# Side-chain replacements in a minibinder against a bacterial DNA-binding protein

Target, a bacterial DNA-binding protein: MSGTHHQAGDDPRMTMESSMSDHDAEAIAASLPVRDGDEPWTADEVREIIDALESDVHRMGTALAKAENDLADLMKQGNDGAGMDTIDVGSSQFERDQEISVTRNARAVYDQSKLALQLLDEGTWGTCESCGKAVGKARLQAFPRATMCVKCKQREERR

Starting 68-residue minibinder: SEEARLEALFLDAFEDMRLSGAGRLEEEFRRLLEEFRRAGPRTEEEVYAFFRRQRESIRRLEERYLNQ

Computed backbone of the complex, before any changes:
Amino acid sequence: MSGTHHQAGDDPRMTMESSMSDHDAEAIAASLPVRDGDEPWTADEVREIIDALESDVHRMGTALAKAENDLADLMKQGNDGAGMDTIDVGSSQFERDQEISVTRNARAVYDQSKLALQLLDEGTWGTCESCGKAVGKARLQAFPRATMCVKCKQREERR
Amino acid sequence: SEEARLEALFLDAFEDMRLSGAGRLEEEFRRLLEEFRRAGPRTEEEVYAFFRRQRESIRRLEERYLNQ
């Protein structure tokens, strides 16, 4: 005789999205490095970091999908290039160049945010990739995608 | 000087948030620089706190620019 099983729509206890950040945030906060003089990371501060990075991933992912669709449409118009005059050709190239620049920026932010989330999961976020010291809470709270402390970043730029 | 170092940090931090399209970004860069100088941060932490407070405004700019 079959039991009293039910499946549809009653599984909120197993959803990872509402509780996963809280569990990860507490463990992550306990493991993050701090500079001398900085307060330890709190779970709330780590949640803010994760929320910011996930927001950036979502926003840029949407922008990339739109940019890919817009570029495909522009390429279809290129197939019907008959009848375009010099002004129309110039305007089309400007729009194409602008779209490529926007796509490049969105892809960089998307990739860097995804990397930062992966580093948080791996336990290496917040450690400078060049010198191995803590990047610093203030810098990371402003720029969660940062992988280098400011001293190392500036040293690289002088080379 | 310390003020010069803090302005260099501002420029470095702004590059990290840079939007595509220099024309529109230039006007907003000037507004952010004016706000930064008016706030007068004295430490590295205060510079980053300035950018933390501006993050949502910058995100709205990015979305408007990317959706043109």

The site spans a largely nonpolar patch around target Ala142, Phe143 and Val150, bordered by Arg139 and Lys153, and a helical surface bearing target Arg59, Met60, Val102 and Asn105. Binder helix 1 and Tyr48 of helix 3 cover the patch, while the far end of helix 3 reaches the helical surface. All structures and effects here are predicted, and none is measured.

Each variant alters the parent sequence, the best binder so far.

## 1. Positions 12, 20 and 40

With aspartate 12 to glutamate, serine 20 to alanine and glycine 40 to arginine, the predicted interaction is weakened. Only Asp12 has steady contacts in the parent, salt bridges to target Arg139 and Lys153. The variant cannot be placed reliably, leaving the cause open.

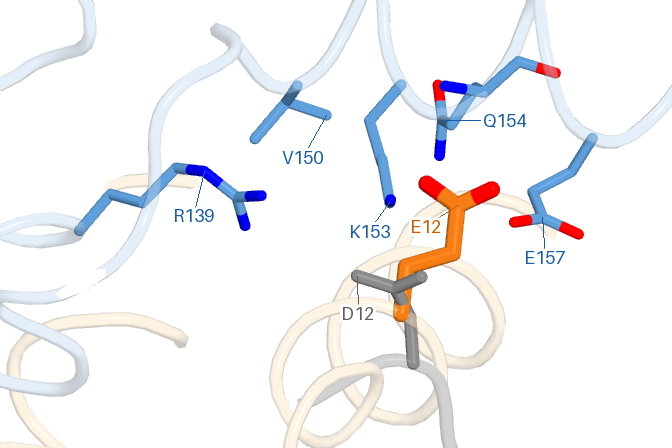
Aspartate 12 to glutamate, with the old side chain gray, the new one orange, and target residues including Arg139 and Lys153 blue. Only one of the repeated predictions is pictured each time, with dashes for its possible hydrogen bonds; the discussion ignores those that don't recur across predictions.

## 2. Positions 4, 18, 20 and 48

For alanine 4 to proline, arginine 18 to glutamate, serine 20 to asparagine and tyrosine 48 to arginine, predicted affinity declines sharply. Binder Tyr48 had covered the nonpolar patch and hydrogen-bonded to target Arg139. No dependable pose emerges, but arginine may repel Arg139, and proline may disturb helix 1.

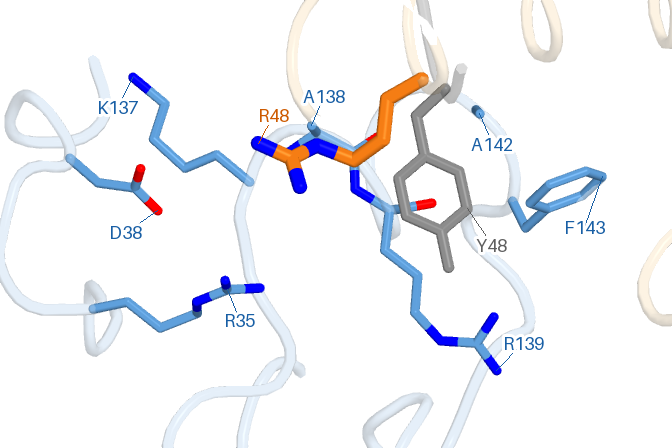
Tyrosine 48 to arginine, overlaid on the parent's pose, near target Arg139 and Phe143.

## 3. Positions 12, 16, 18 and 20

If the binder takes on aspartates 12 and 16 to glutamate, arginine 18 to phenylalanine and serine 20 to glycine, engagement will likely be preserved. The longer acids lose their bridges to target Lys153, although binder Glu16 still pairs with target Arg139. A hydrogen bond from Glu12 to target Gln154 may compensate. The parent sequence stays.

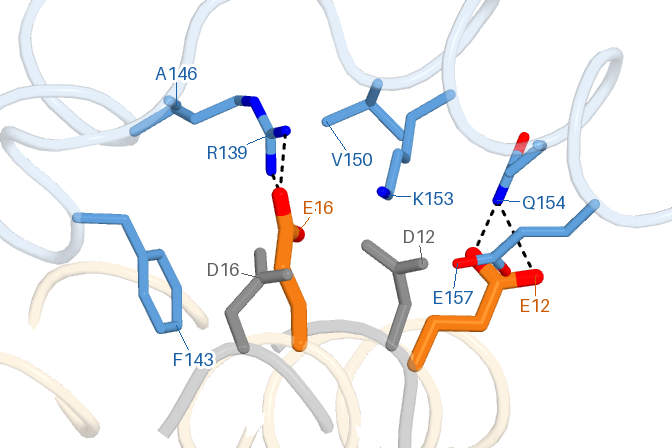
Aspartates 12 and 16 to glutamate, near target Arg139, Lys153 and Gln154.

## 4. Positions 24 and 48

With arginine 24 to leucine and tyrosine 48 to phenylalanine, the modelled interaction is weakened. The ring loses its hydrogen bond to target Arg139 but reaches target Val150. Position 24 has no steady contact either way, yet either replacement could be responsible.

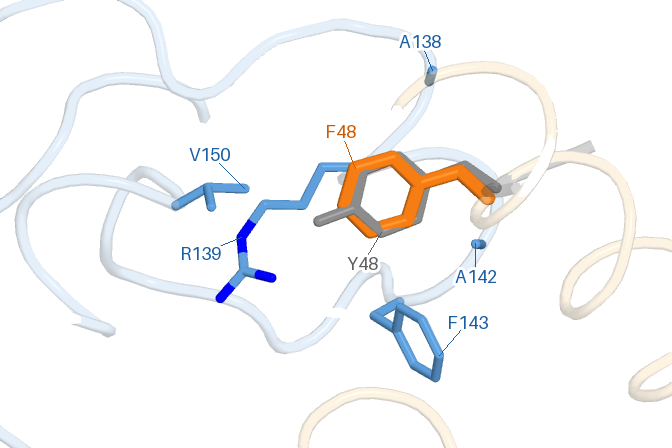
Tyrosine 48 to phenylalanine, beside target Arg139, Phe143 and Val150.

## 5. Positions 59 and 66

For arginine 59 to glutamate and leucine 66 to arginine, computed affinity declines. In the parent, binder Arg59 pairs with target Asp56, and Leu66 rests against target Met60, Ala63 and Val102. The new pose is uncertain, but an acid facing an acid and a charge on a nonpolar surface are plausible penalties.

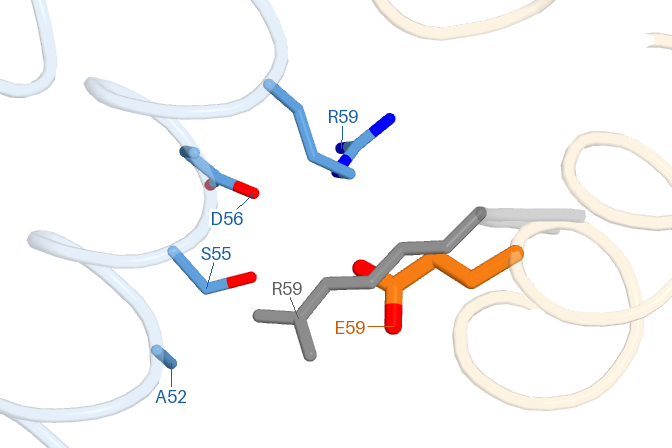
Binder arginine 59 to glutamate, opposite target Asp56 and Arg59.

## 6. Positions 13, 63 and 65

Given alanine 13 to arginine, glutamate 63 to arginine and tyrosine 65 to phenylalanine, engagement will likely be severely impaired. The original residues respectively touch target Phe143, pair with target Arg59 and hydrogen-bond to target Gln98. Crowding, charge reversal and a missing hydroxyl could each contribute, though no trustworthy pose shows this.

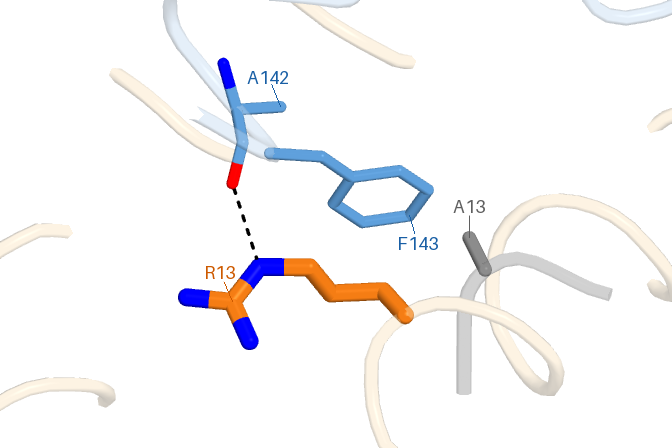
Alanine 13 to arginine, beside target Ala142 and Phe143.

## 7. Positions 19 and 20

With leucine 19 to proline and serine 20 to glycine, the predicted interaction is strengthened. Where Leu19 only grazed target Asn105, Pro19 lies against target Ala108 and Val109, and the Gly20 backbone hydrogen-bonds to Asn105. Rigid proline beside flexible glycine may let the loop turn against the target helix. This variant becomes the parent sequence.

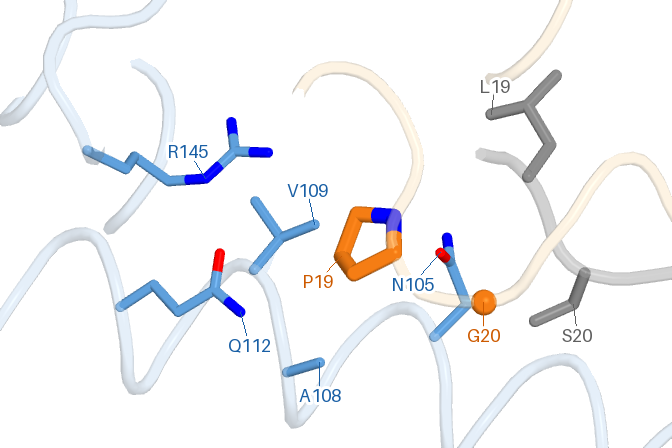
Leucine 19 to proline and serine 20 to glycine, with the old binder overlaid on the new pose, near target Asn105, Ala108 and Val109.

## 8. Positions 12, 18 and 48

For aspartate 12 to glutamate, arginine 18 to phenylalanine and tyrosine 48 to phenylalanine, predicted affinity improves greatly. Phe48 again trades the bond to target Arg139 for contact with Val150. Positions 12 and 18 lose contact with target Lys153 and Asn105, respectively, while binder Pro19 and Tyr65 settle against Asn105. Since variant 4 also contains Phe48, any benefit from it seems to depend on context. All three replacements carry forward.

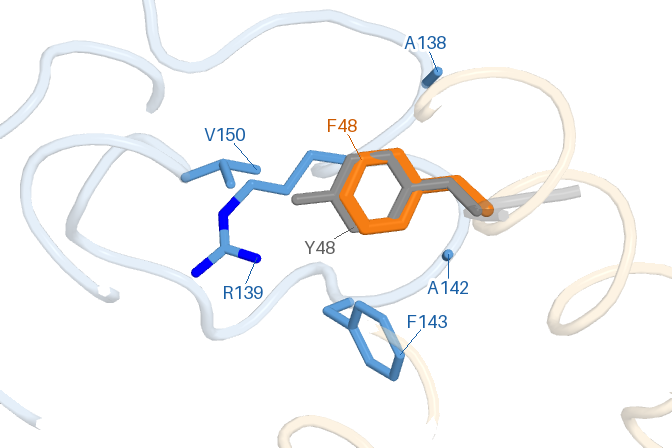
Tyrosine 48 to phenylalanine, among target Ala138, Ala142, Phe143 and Val150.

## 9. Positions 44 and 48

If the binder takes on glutamate 44 to valine and phenylalanine 48 to methionine, engagement will likely be badly impaired. Both original residues touch target Val150, and the variant finds no reliable placement. Flexible methionine may cover the patch less well than a flat ring.

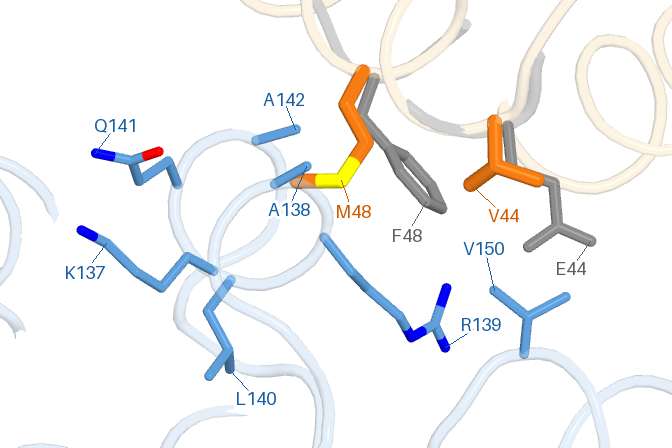
Glutamate 44 to valine and phenylalanine 48 to methionine, overlaid on the parent's pose, near target Ala138 and Val150.

## 10. Positions 3, 62 and 65

With glutamate 3 to arginine, glutamate 62 to asparagine and tyrosine 65 to leucine, the computed interaction is greatly weakened. Neutral Asn62 loses the salt bridge to target Arg59, and Leu65 only brushes target Asn105, where the ring had rested. These losses probably matter more than position 3, which has no steady contact.

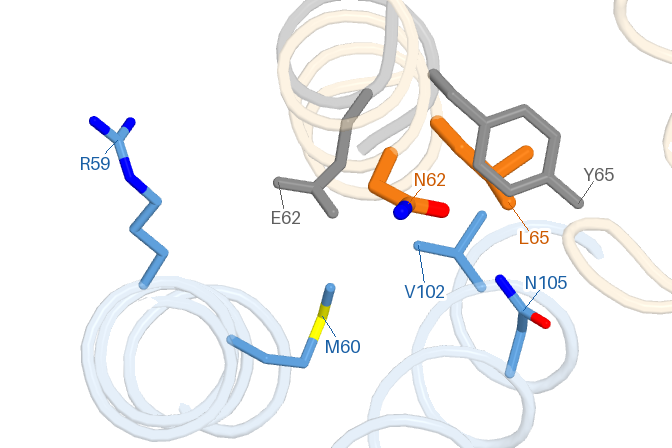
Glutamate 62 to asparagine and tyrosine 65 to leucine, near target Arg59, Met60 and Asn105.

## 11. Positions 11, 13, 17 and 61

For leucine 11 to glutamate, alanine 13 to serine, methionine 17 to alanine and leucine 61 to isoleucine, modelled affinity improves. Ser13 keeps the contact with target Phe143, Ala17 largely gives it up, and positions 11 and 61 remain outside the interface. Binder Asp16 and Pro19 gain backbone hydrogen bonds with target Arg145 and Asn105, respectively, perhaps because less bulk lets the loop settle. This variant becomes the parent sequence.

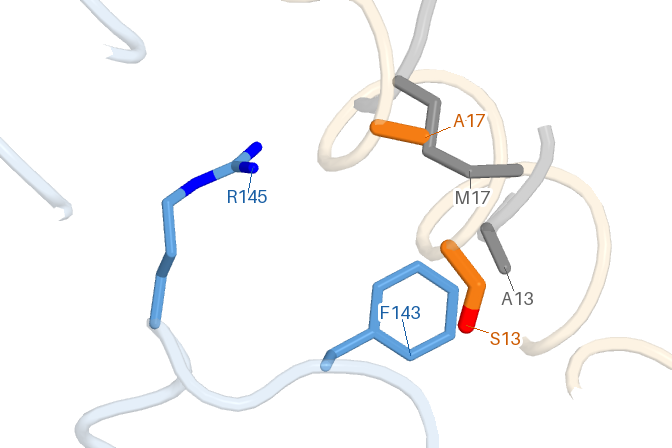
Methionine 17 to alanine and alanine 13 to serine, beside target Phe143 and Arg145.

## 12. Positions 16, 17 and 48

Given aspartate 16 to leucine, alanine 17 to glutamine and phenylalanine 48 to tyrosine, engagement will likely be strongly impaired. Leu16 and Gln17 both meet target Phe143, but the salt bridge to target Lys153 disappears and the ring leaves target Val150. The added packing apparently cannot repay these losses.

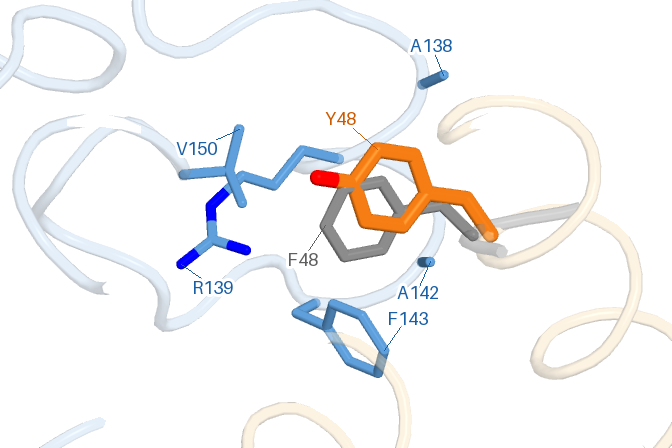
Phenylalanine 48 to tyrosine, near target Phe143 and Val150.

## 13. Positions 13, 18, 20 and 59

With serine 13 to methionine, phenylalanine 18 to serine, glycine 20 to histidine and arginine 59 to glutamine, the predicted interaction is greatly weakened. Binder positions 13 and 48 both lose target Phe143, suggesting that methionine crowds the patch. The backbone bond at position 20 moves from target Ser101 to Asn105, and Gln59 scarcely reaches target Arg59.

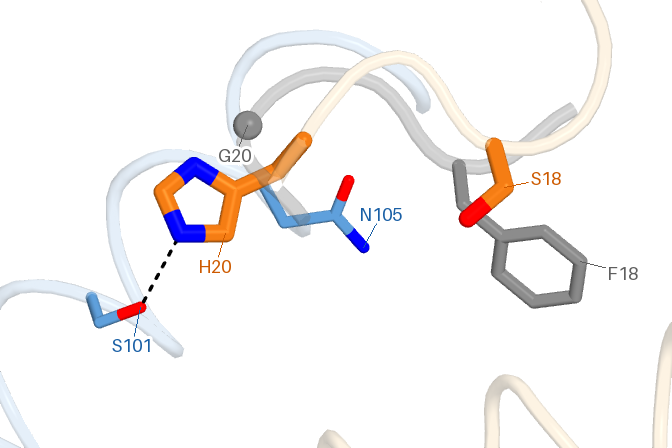
Glycine 20 to histidine and phenylalanine 18 to serine, near target Ser101 and Asn105.

## 14. Positions 12, 18, 19 and 48

For glutamate 12 to aspartate, phenylalanine 18 to arginine, proline 19 to lysine and phenylalanine 48 to tyrosine, expected affinity declines steeply. This undoes variant 8 and removes the proline that lies against target Ala108 and Val109. Without a credible pose, the contacts cannot apportion the loss.

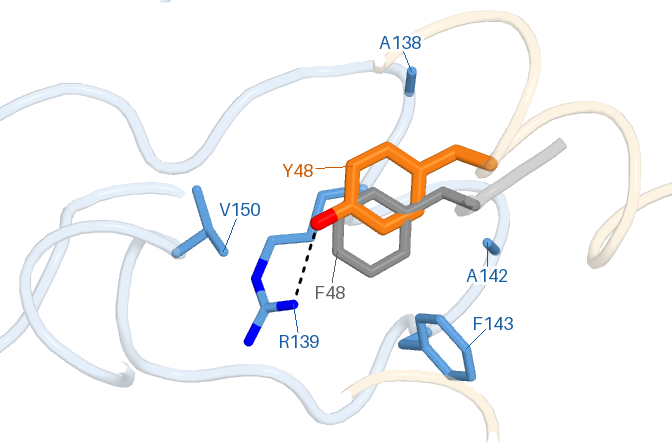
Phenylalanine 48 to tyrosine, beside target Arg139 and Ala142.

## 15. Positions 19, 48, 52 and 66

If the binder takes on proline 19 to glutamine, phenylalanine 48 to tyrosine, arginine 52 to aspartate and leucine 66 to methionine, engagement will likely be severely impaired. Gln19 loses target Val109, and short Asp52 hardly reaches target Gln141 and Ala142, although Met66 retains target Met60. Lost packing may outweigh new hydrogen bonds to target Gln112 and Arg139.

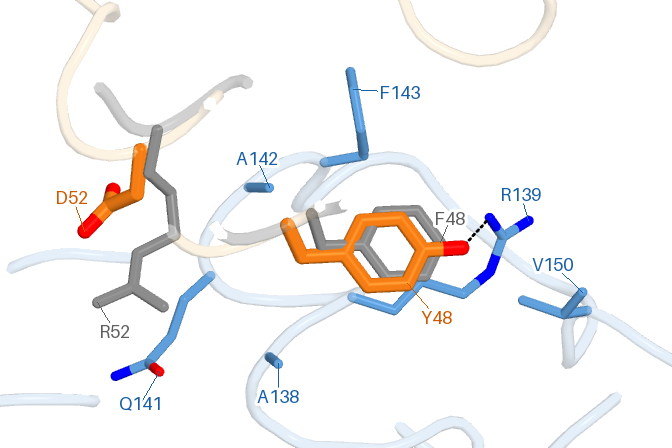
Phenylalanine 48 to tyrosine and arginine 52 to aspartate, near target Arg139, Gln141 and Ala142.

## 16. Positions 9 and 59

With leucine 9 to tryptophan and arginine 59 to glutamine, the modelled interaction is much weakened. Trp9 keeps target Val150 and adds Arg139 and Gln154, but Gln59 only skims target Arg59. Binder Gly20 and Tyr65 lose backbone bonds with target Ser101, suggesting that local gains can accompany costly distant losses.

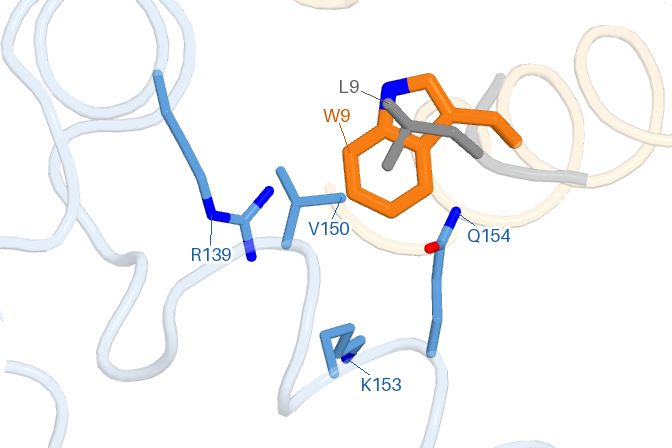
Leucine 9 to tryptophan, beside target Arg139, Val150 and Gln154.

## 17. Positions 17, 44, 62 and 65

For alanine 17 to leucine, glutamate 44 to lysine, glutamate 62 to tryptophan and tyrosine 65 to glutamine, computed affinity declines sharply. Trp62 spreads across target Asn105, Ala106 and Val109 but cannot form the salt bridge to target Arg59. Lys44 leaves target Val150, and Gln65 loses the bonds to target Ser101. The binder shifts, possibly to accommodate the added bulk.

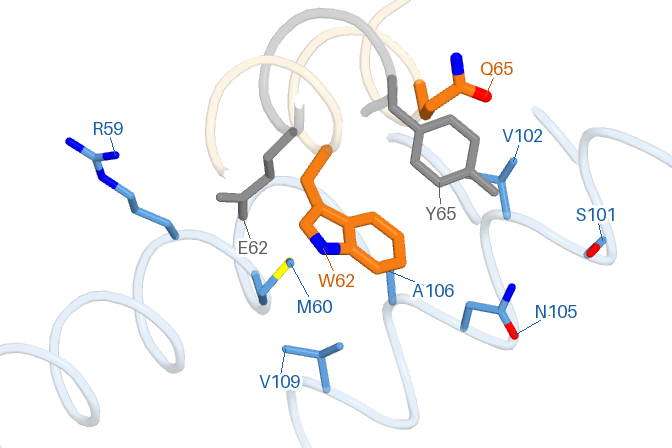
Glutamate 62 to tryptophan and tyrosine 65 to glutamine, near target Arg59, Ser101 and Asn105.

## 18. Positions 12, 13 and 27

Given glutamate 12 to aspartate, serine 13 to alanine and glutamate 27 to proline, engagement will likely be impaired. The contacts do not explain this, since Asp12 gains a hydrogen bond to target Gln154 and Ala13 retains target Phe143. Proline may destabilize binder helix 2.

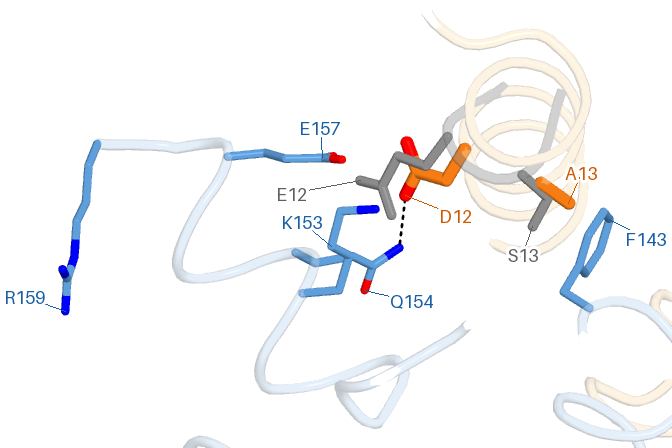
Glutamate 12 to aspartate and serine 13 to alanine, near target Phe143 and Gln154.

## What the target favors

Variant 11, which inherits the replacements of variants 7 and 8, is the best design and is predicted to bind far better than the start.

Its sequence: SEEARLEALFEESFEDAFPGGAGRLEEEFRRLLEEFRRAGPRTEEEVFAFFRRQRESIRRIEERYLNQ

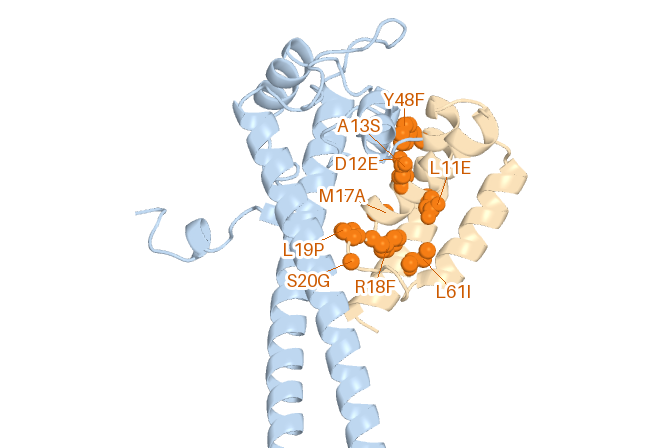
The final complex, with the target pale blue, the binder pale orange and side chains that differ from the start as orange spheres.

Because replacements always come in groups, individual preferences are inferences. At the target's Phe143 patch, the predictions favor an aromatic ring at binder position 48, phenylalanine in the best context, supported by Leu9, Phe51 and long Arg52. They also favor small residues at binder positions 13 and 17, and an acid at 16 facing target Lys153.

Along the target's helical surface, they favor the binder's Pro19–Gly20 loop, arginine at 59, an acid at 62, tyrosine at 65 and a nonpolar side chain at 66. They disfavor reversing paired charges, putting proline in helices, and adding bulk at the expense of existing salt bridges and backbone hydrogen bonds.